# Nanobody design against a LysR family transcriptional regulator

The target is a LysR family transcriptional regulator from Gammaproteobacteria.

Target sequence: MSSKKILQEPAARYFLEVVRSGSISEAASRLNVASSAISRQIAKLEASLDTLLFERTARGMQPSAAGELLAAYALRVQMDSDRLFR

Starting nanobody (VHH), numbered sequentially along the chain: QVQLVESGGGLAKPGGSLRLSCVATGTISSINAMGWYRQAPGKDRELVAEIQSNGRIFYADSVKGRFTISRDDAKNAVYLQMSDLKSEDTAVYYCNILLERRGRLSFADESYWGQGTRVTVSS

All structures and binding effects described here are computed predictions, not experimental measurements.

## Step 1: S106W

S106W in CDR3 leaves predicted binding essentially unchanged. The serine only grazes target L52, and the much larger tryptophan just brushes L52 and F54, so the added surface goes largely unused. The starting design remains the parent, the best design so far.

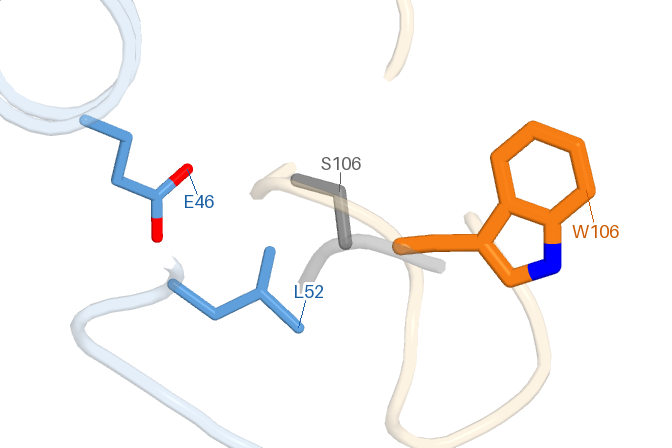
S106W near target E46 and L52, with the old side chain in gray, the new one in orange and target residues in blue. The close-ups each come from a single predicted structure, whose polar contacts are dashed; the description keeps to bonds found in a majority of the models.

## Step 2: F107Y

F107Y ranks about the same as the parent and is not kept. In CDR3, F107 lies against target I42, E46, F54 and M61, a mostly hydrophobic patch, and its backbone hydrogen bonds to target R56. Tyrosine retains only the M61 contact. Why that loss costs so little is unclear.

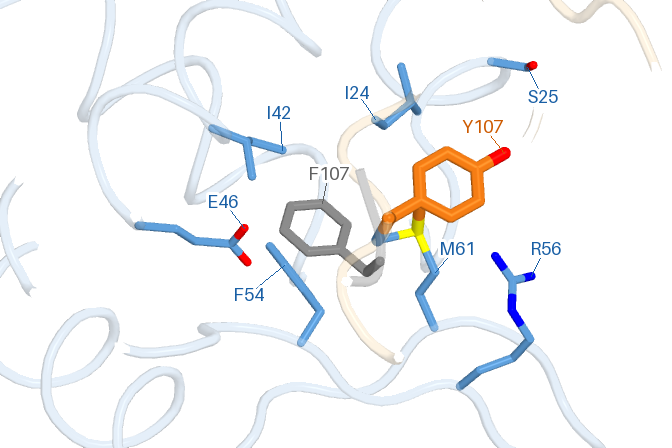
F107Y with target I24, S25, I42, E46, F54, R56 and M61.

## Step 3: A33T + E50N + F58I + S106Y

The combination A33T + E50N + F58I + S106Y ranks worse and is dropped. In the parent's CDR2, E50 hydrogen bonds to the backbone of target S35 and S36, while F58 covers target N32, V33 and A34. A33 in CDR1 and S106 make only glancing contact. The variant cannot be placed reliably, so its contacts are unknown. Losing a carboxylate suited to backbone NH groups, or the broad aromatic ring, could explain the result.

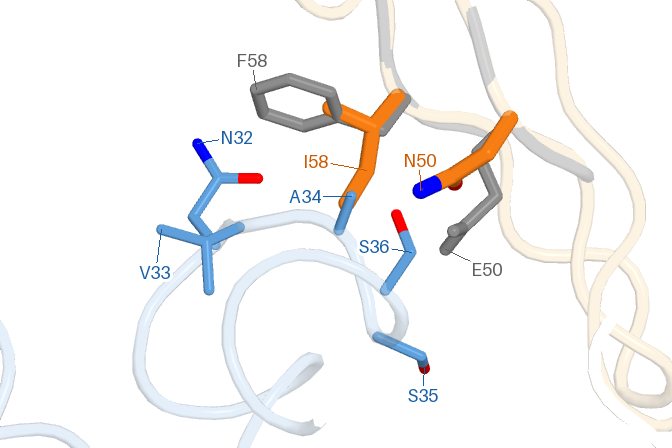
F58I and E50N beside target residues N32 to S36, with the variant overlaid on the parent's pose.

## Step 4: F107L

With F107L, the ranking hardly moves. Leucine gives up the ring's contacts with target I42, F54 and M61, and instead rests on E46 and makes a backbone hydrogen bond to it. In this parent, position 107 apparently tolerates more than one arrangement. The parent stays.

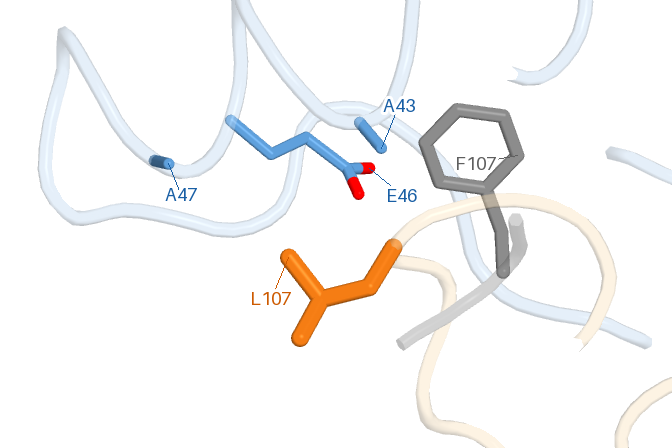
F107L near target A43, E46 and A47, with the old binder overlaid on the new pose.

## Step 5: R102M

R102M is a far better predicted binder and becomes the parent. The CDR3 arginine has no stable contact, whereas methionine lies along target R56, T57 and A58, where a strand runs into a loop. A flexible, uncharged side chain probably suits the aliphatic part of target R56 better than another positive charge does.

Other contacts shift too. Binder N32 gains hydrogen bonds to target S25 and S35, L98 moves from target S36 to S39, and E100 loses its salt bridge to target R56. In this pose, F107 sits among target I24, S39, I42, A43, F54 and M61.

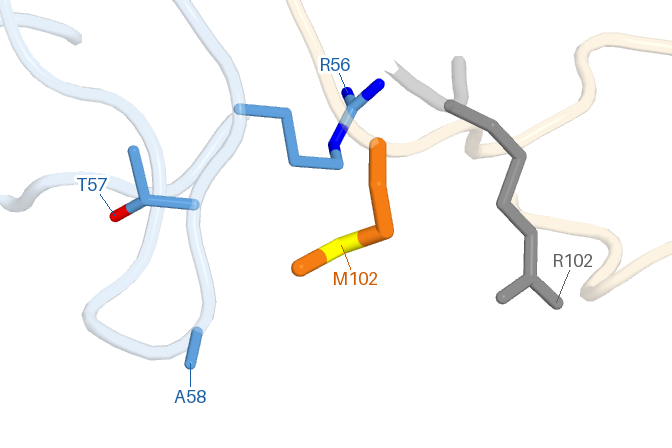
R102M with target R56, T57 and A58, the old binder overlaid on the new pose.

## Step 6: Q52E + L105R + S106W

Predicted binding is sharply reduced by Q52E + L105R + S106W, and the set is discarded. In CDR2, E52 preserves the glutamine's hydrogen bond to target S35. In CDR3, R105 skims target L52 as the leucine did, and W106 leans on target E46. These local changes look harmless, but binder N32 loses its hydrogen bonds and E50 no longer packs against target S35. No single mutation can be blamed.

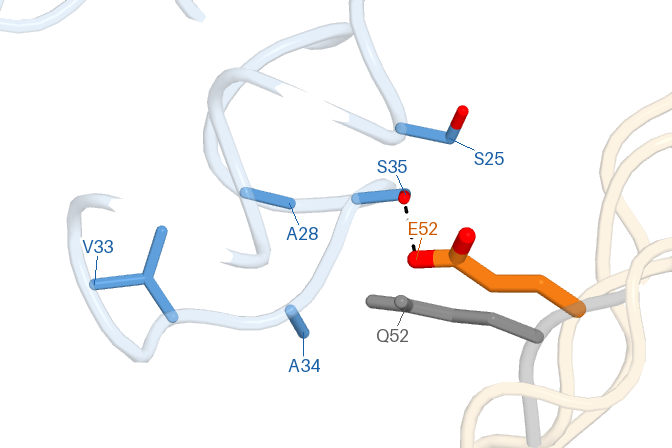
Q52E with target S25, A28, V33, A34 and S35.

## Step 7: N32D + G103S + S106L + F107D

N32D + G103S + S106L + F107D ranks far lower and is not carried forward. D32 in CDR1 loses the asparagine's hydrogen bonds, and neither L106 nor D107 holds a contact. S103 touches target E55 and R56 but lacks the glycine's backbone-to-backbone hydrogen bond with that arginine, and M102 slips off target T57. A carboxylate is a poor match for the hydrophobic patch F107 occupied, which is one likely cost among several.

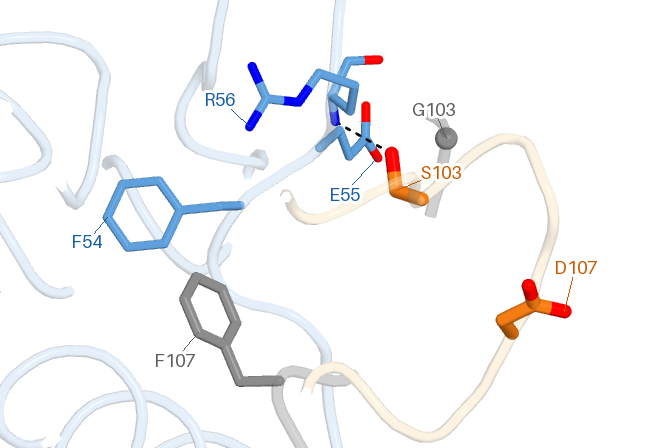
F107D and G103S with target F54, E55 and R56, the old binder overlaid on the new pose.

## Step 8: N32D + Q52E + M102R + L105S

The variant N32D + Q52E + M102R + L105S is a poorer predicted binder, so the parent stands. D32 again finds no partner, although E52 hydrogen bonds to both target S25 and S35. S105 stays marginal at target L52. Restoring arginine at 102 removes the packing on target R56, T57 and A58, and binder E110 loses its salt bridge to that arginine. Given step 5, the reversion is a plausible cause.

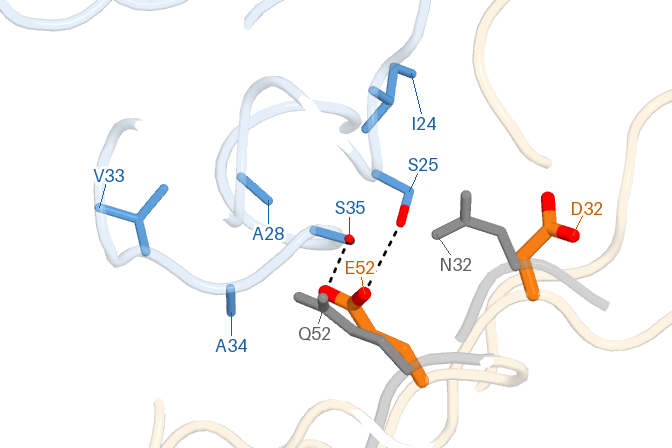
Q52E and N32D with target I24, S25, A28, V33, A34 and S35.

## Step 9: N32D + Q52E + S106W + S111M

N32D + Q52E + S106W + S111M improves predicted binding and becomes the parent. D32 now trades the hydrogen bonds to target S25 and S35 for a salt bridge with target R56, while E52 keeps its bond to target S35. W106 spreads across target E46 and the loop residues D50, T51 and L52. At the end of CDR3, M111 reaches S39 and R40 on the target helix, where serine had no lasting contact.

The larger side chains plausibly help by covering more surface. Only S111M is new, but the other mutations have not been tried in this combination, so the credit belongs to the set.

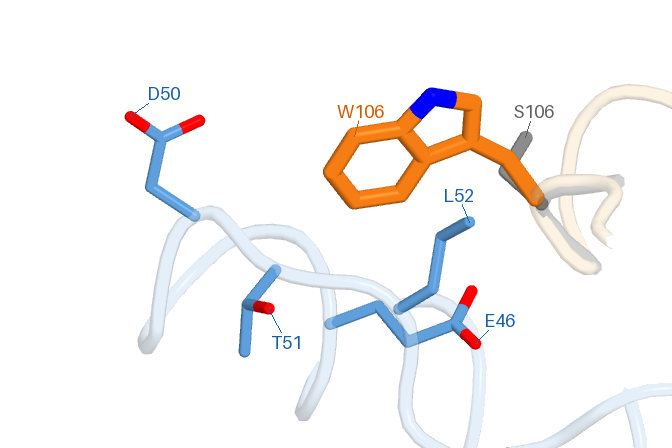
S106W with target E46, D50, T51 and L52.

## Step 10: L105R

On its own, L105R ranks far worse and is rejected. Leucine sits at the fringe of target E46 and L52, and arginine actually packs more closely on L52. However, M102 loses target R56 and T57, and G103 loses its backbone hydrogen bond to that arginine. In this parent, the mutation seems to pull the neighboring stretch of CDR3 off the target strand.

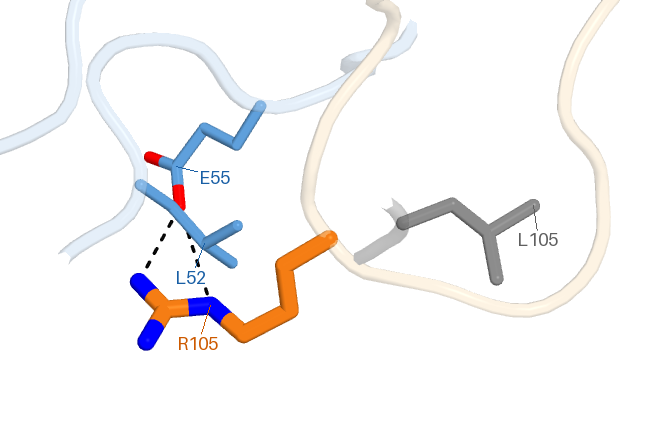
L105R with target L52 and E55, the old binder overlaid on the new pose.

## Step 11: R101N + L105W + A108G

Together, R101N + L105W + A108G rank lower, and none is kept. In CDR3, R101 makes a backbone hydrogen bond to target R56, which N101 only grazes. W105 and G108 remain as peripheral as the residues they replace. Binder R104 gains a salt bridge to target E55, but that apparently does not make up for the lost bond or for any change in loop shape.

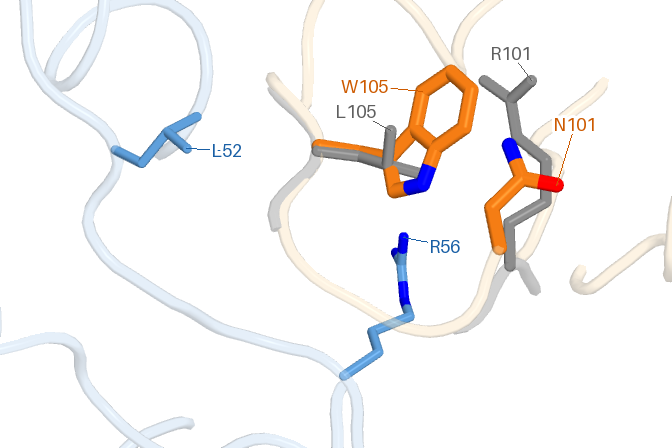
L105W and R101N with target L52 and R56.

## Step 12: L98Q + E100D + G103F + F107W

L98Q + E100D + G103F + F107W is a much poorer predicted binder and is dropped. All these CDR3 positions touch the target in the parent: L98 at S35, S36 and S39, E100 and G103 at target R56, and F107 in the hydrophobic patch. No dependable pose emerges for the variant. Added polarity at 98 and added bulk at 103 and 107 are possible causes that cannot be separated.

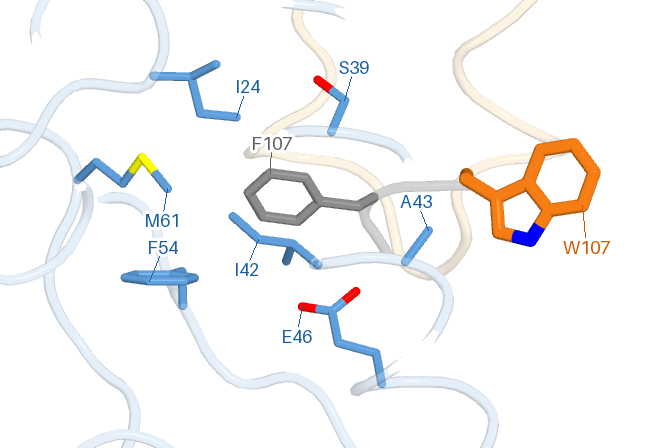
F107W with target I24, S39, I42, A43, E46, F54 and M61.

## Step 13: E52G + R56Y + F107W + A108D

Predicted binding falls steeply with E52G + R56Y + F107W + A108D, leaving the parent in place. G52 has no side chain to bond with target S35. Binder Y56 in CDR2 keeps the arginine's contacts with target A28 and S29 and adds a hydrogen bond to target N32. W107 reaches only target A43 and E46, suggesting that it fits the patch poorly, and D108 makes no stable contact. Framework Y37 also loses its packing on target S36 and R40. New polar contacts from binder N54 and R101 do not rescue the design.

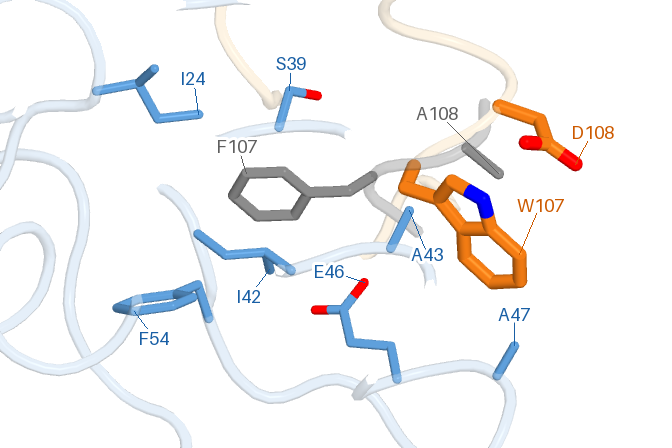
F107W and A108D with target I24, S39, I42, A43, E46, A47 and F54.

## Step 14: A108F

The single mutation A108F ranks far lower and is discarded. Alanine lightly touches target A43, while phenylalanine settles against E46. W106 gains contact with target E55, but Y37 leaves target R40, L98 leaves target S39, and R101 loses its backbone bond to target R56. The ring appears to force a rearrangement that costs more than it adds.

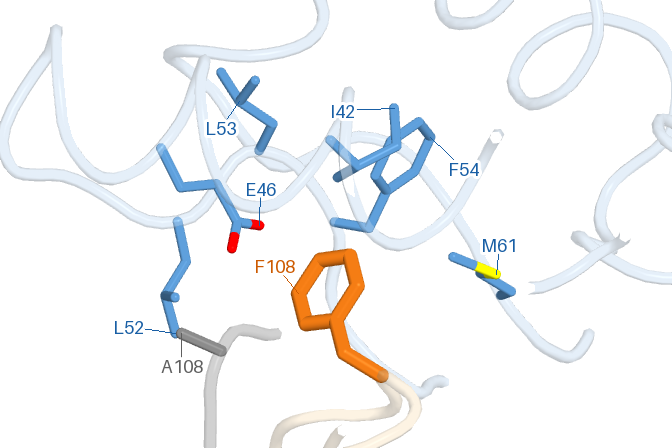
A108F with target I42, E46, L52, L53, F54 and M61, the old binder overlaid on the new pose.

## Step 15: D32N + G103A + F107L

D32N + G103A + F107L ranks much worse and is not kept. Position 32 loses its salt bridge to target R56, A103 loses the backbone bond to the same residue, and M102 and R104 lose their packing on the target. L107 still touches target I42, F54 and M61 but covers less than phenylalanine. Since F107L is neutral in step 4, either the other mutations drive the decline or this parent depends more on the ring.

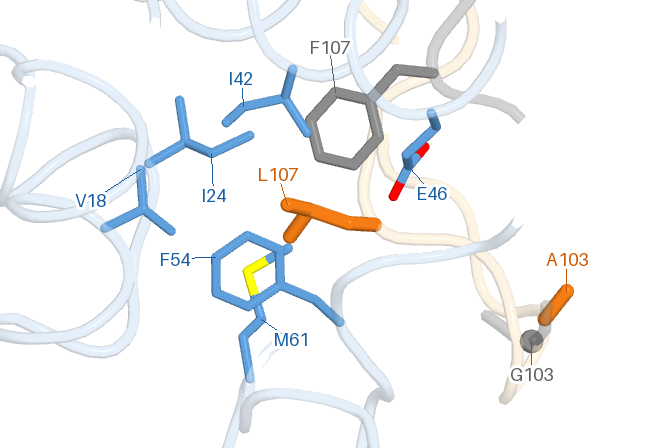
F107L and G103A with target V18, I24, I42, E46, F54 and M61, the old binder overlaid on the new pose.

## Step 16: F58Y + E100P + F107I

With F58Y + E100P + F107I, predicted binding is greatly reduced, and the parent is retained. Y58 covers target V33 and A34 just as phenylalanine does. P100 loses contact with target R56, and I107 reaches only target A43 and E46. M102 and R104 again lose their packing. Proline's restricted backbone and isoleucine's branched shape could each disturb the fit of CDR3.

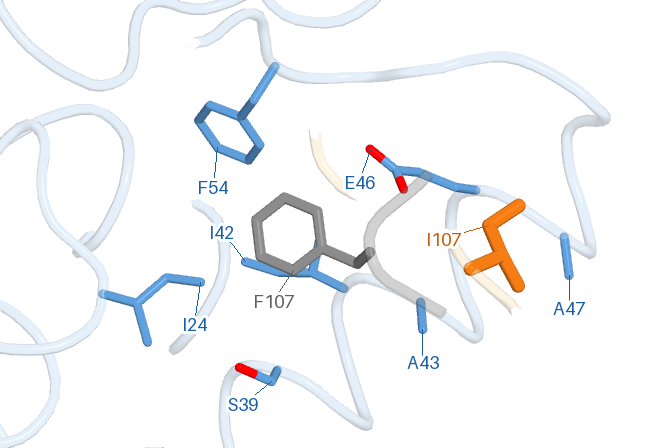
F107I with target I24, S39, I42, A43, E46, A47 and F54.

## Step 17: A108G

A108G alone ranks worse and is rejected. Both residues make only slight contact with target A43, so contacts do not explain the result. Glycine may leave the loop too flexible. Together with A108F, this suggests that the position favors a small side chain that still restrains the backbone.

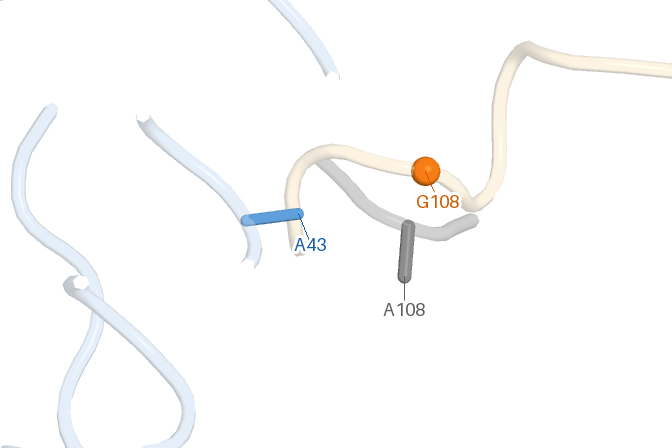
A108G beside target A43.

## Step 18: E100R + L105R + E110Q

E100R + L105R + E110Q ranks higher and is carried forward. R100 packs against target R56 as the glutamate did, despite bringing like charges together. Q110 gives up a salt bridge to the same arginine, and R105 only skims target E46, L52 and F54. The contacts do not account for the gain. L105R is strongly unfavorable alone in step 10, so its effect apparently depends on the accompanying mutations.

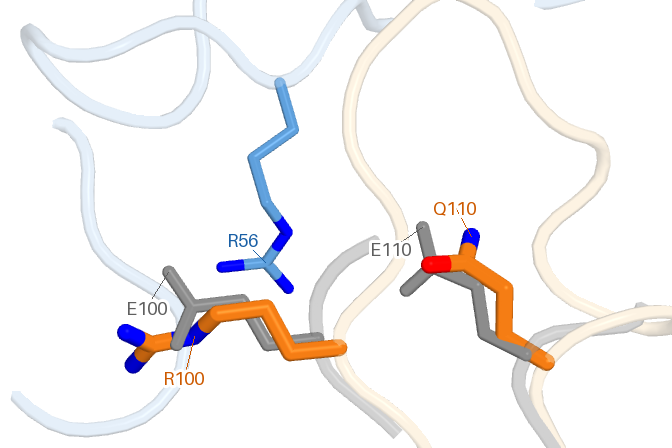
E100R and E110Q beside target R56.

## Final design

The step 18 design is the best overall. It ranks far better than the start and has a confidently predicted interface. It carries N32D + Q52E + E100R + R102M + L105R + S106W + E110Q + S111M.

Final sequence: QVQLVESGGGLAKPGGSLRLSCVATGTISSIDAMGWYRQAPGKDRELVAEIESNGRIFYADSVKGRFTISRDDAKNAVYLQMSDLKSEDTAVYYCNILLRRMGRRWFADQMYWGQGTRVTVSS

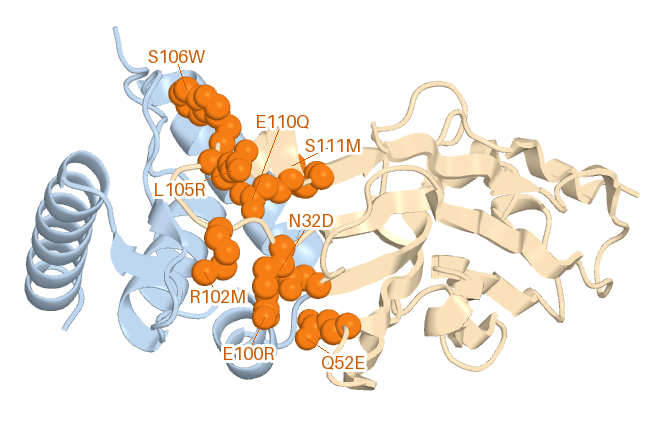
The final complex, with the target in pale blue, the binder in pale orange and side chains that differ from the start as orange spheres.

## What the predictions favor

Around target R56, the predictions favor methionine at binder position 102, the clearest single gain. The final design also holds this arginine through a D32 salt bridge and backbone bonds from R101 and G103. Every set that replaces G103 ranks far lower, although none isolates it.

Near target S35 and S36, the favored design has polar partners in Y37, E50 and E52, flanked by hydrophobic packing from F58 and L98. Methionine at 111 extends the coverage to target S39 and R40.

The patch formed by target I24, I42, F54 and M61 is best covered by phenylalanine at 107, with W106 alongside on target E46 and the D50 to L52 loop. Tyrosine and leucine are tolerated at 107 in the starting design, but every later set that replaces F107 ranks far lower.

The predictions argue against arginine at 102, glycine or a bulky ring at 108, and R105 without its accompanying mutations. Above all, they tend to disfavor changes that lift CDR3 away from target E55 to T57, even when the mutated residue gains a contact of its own.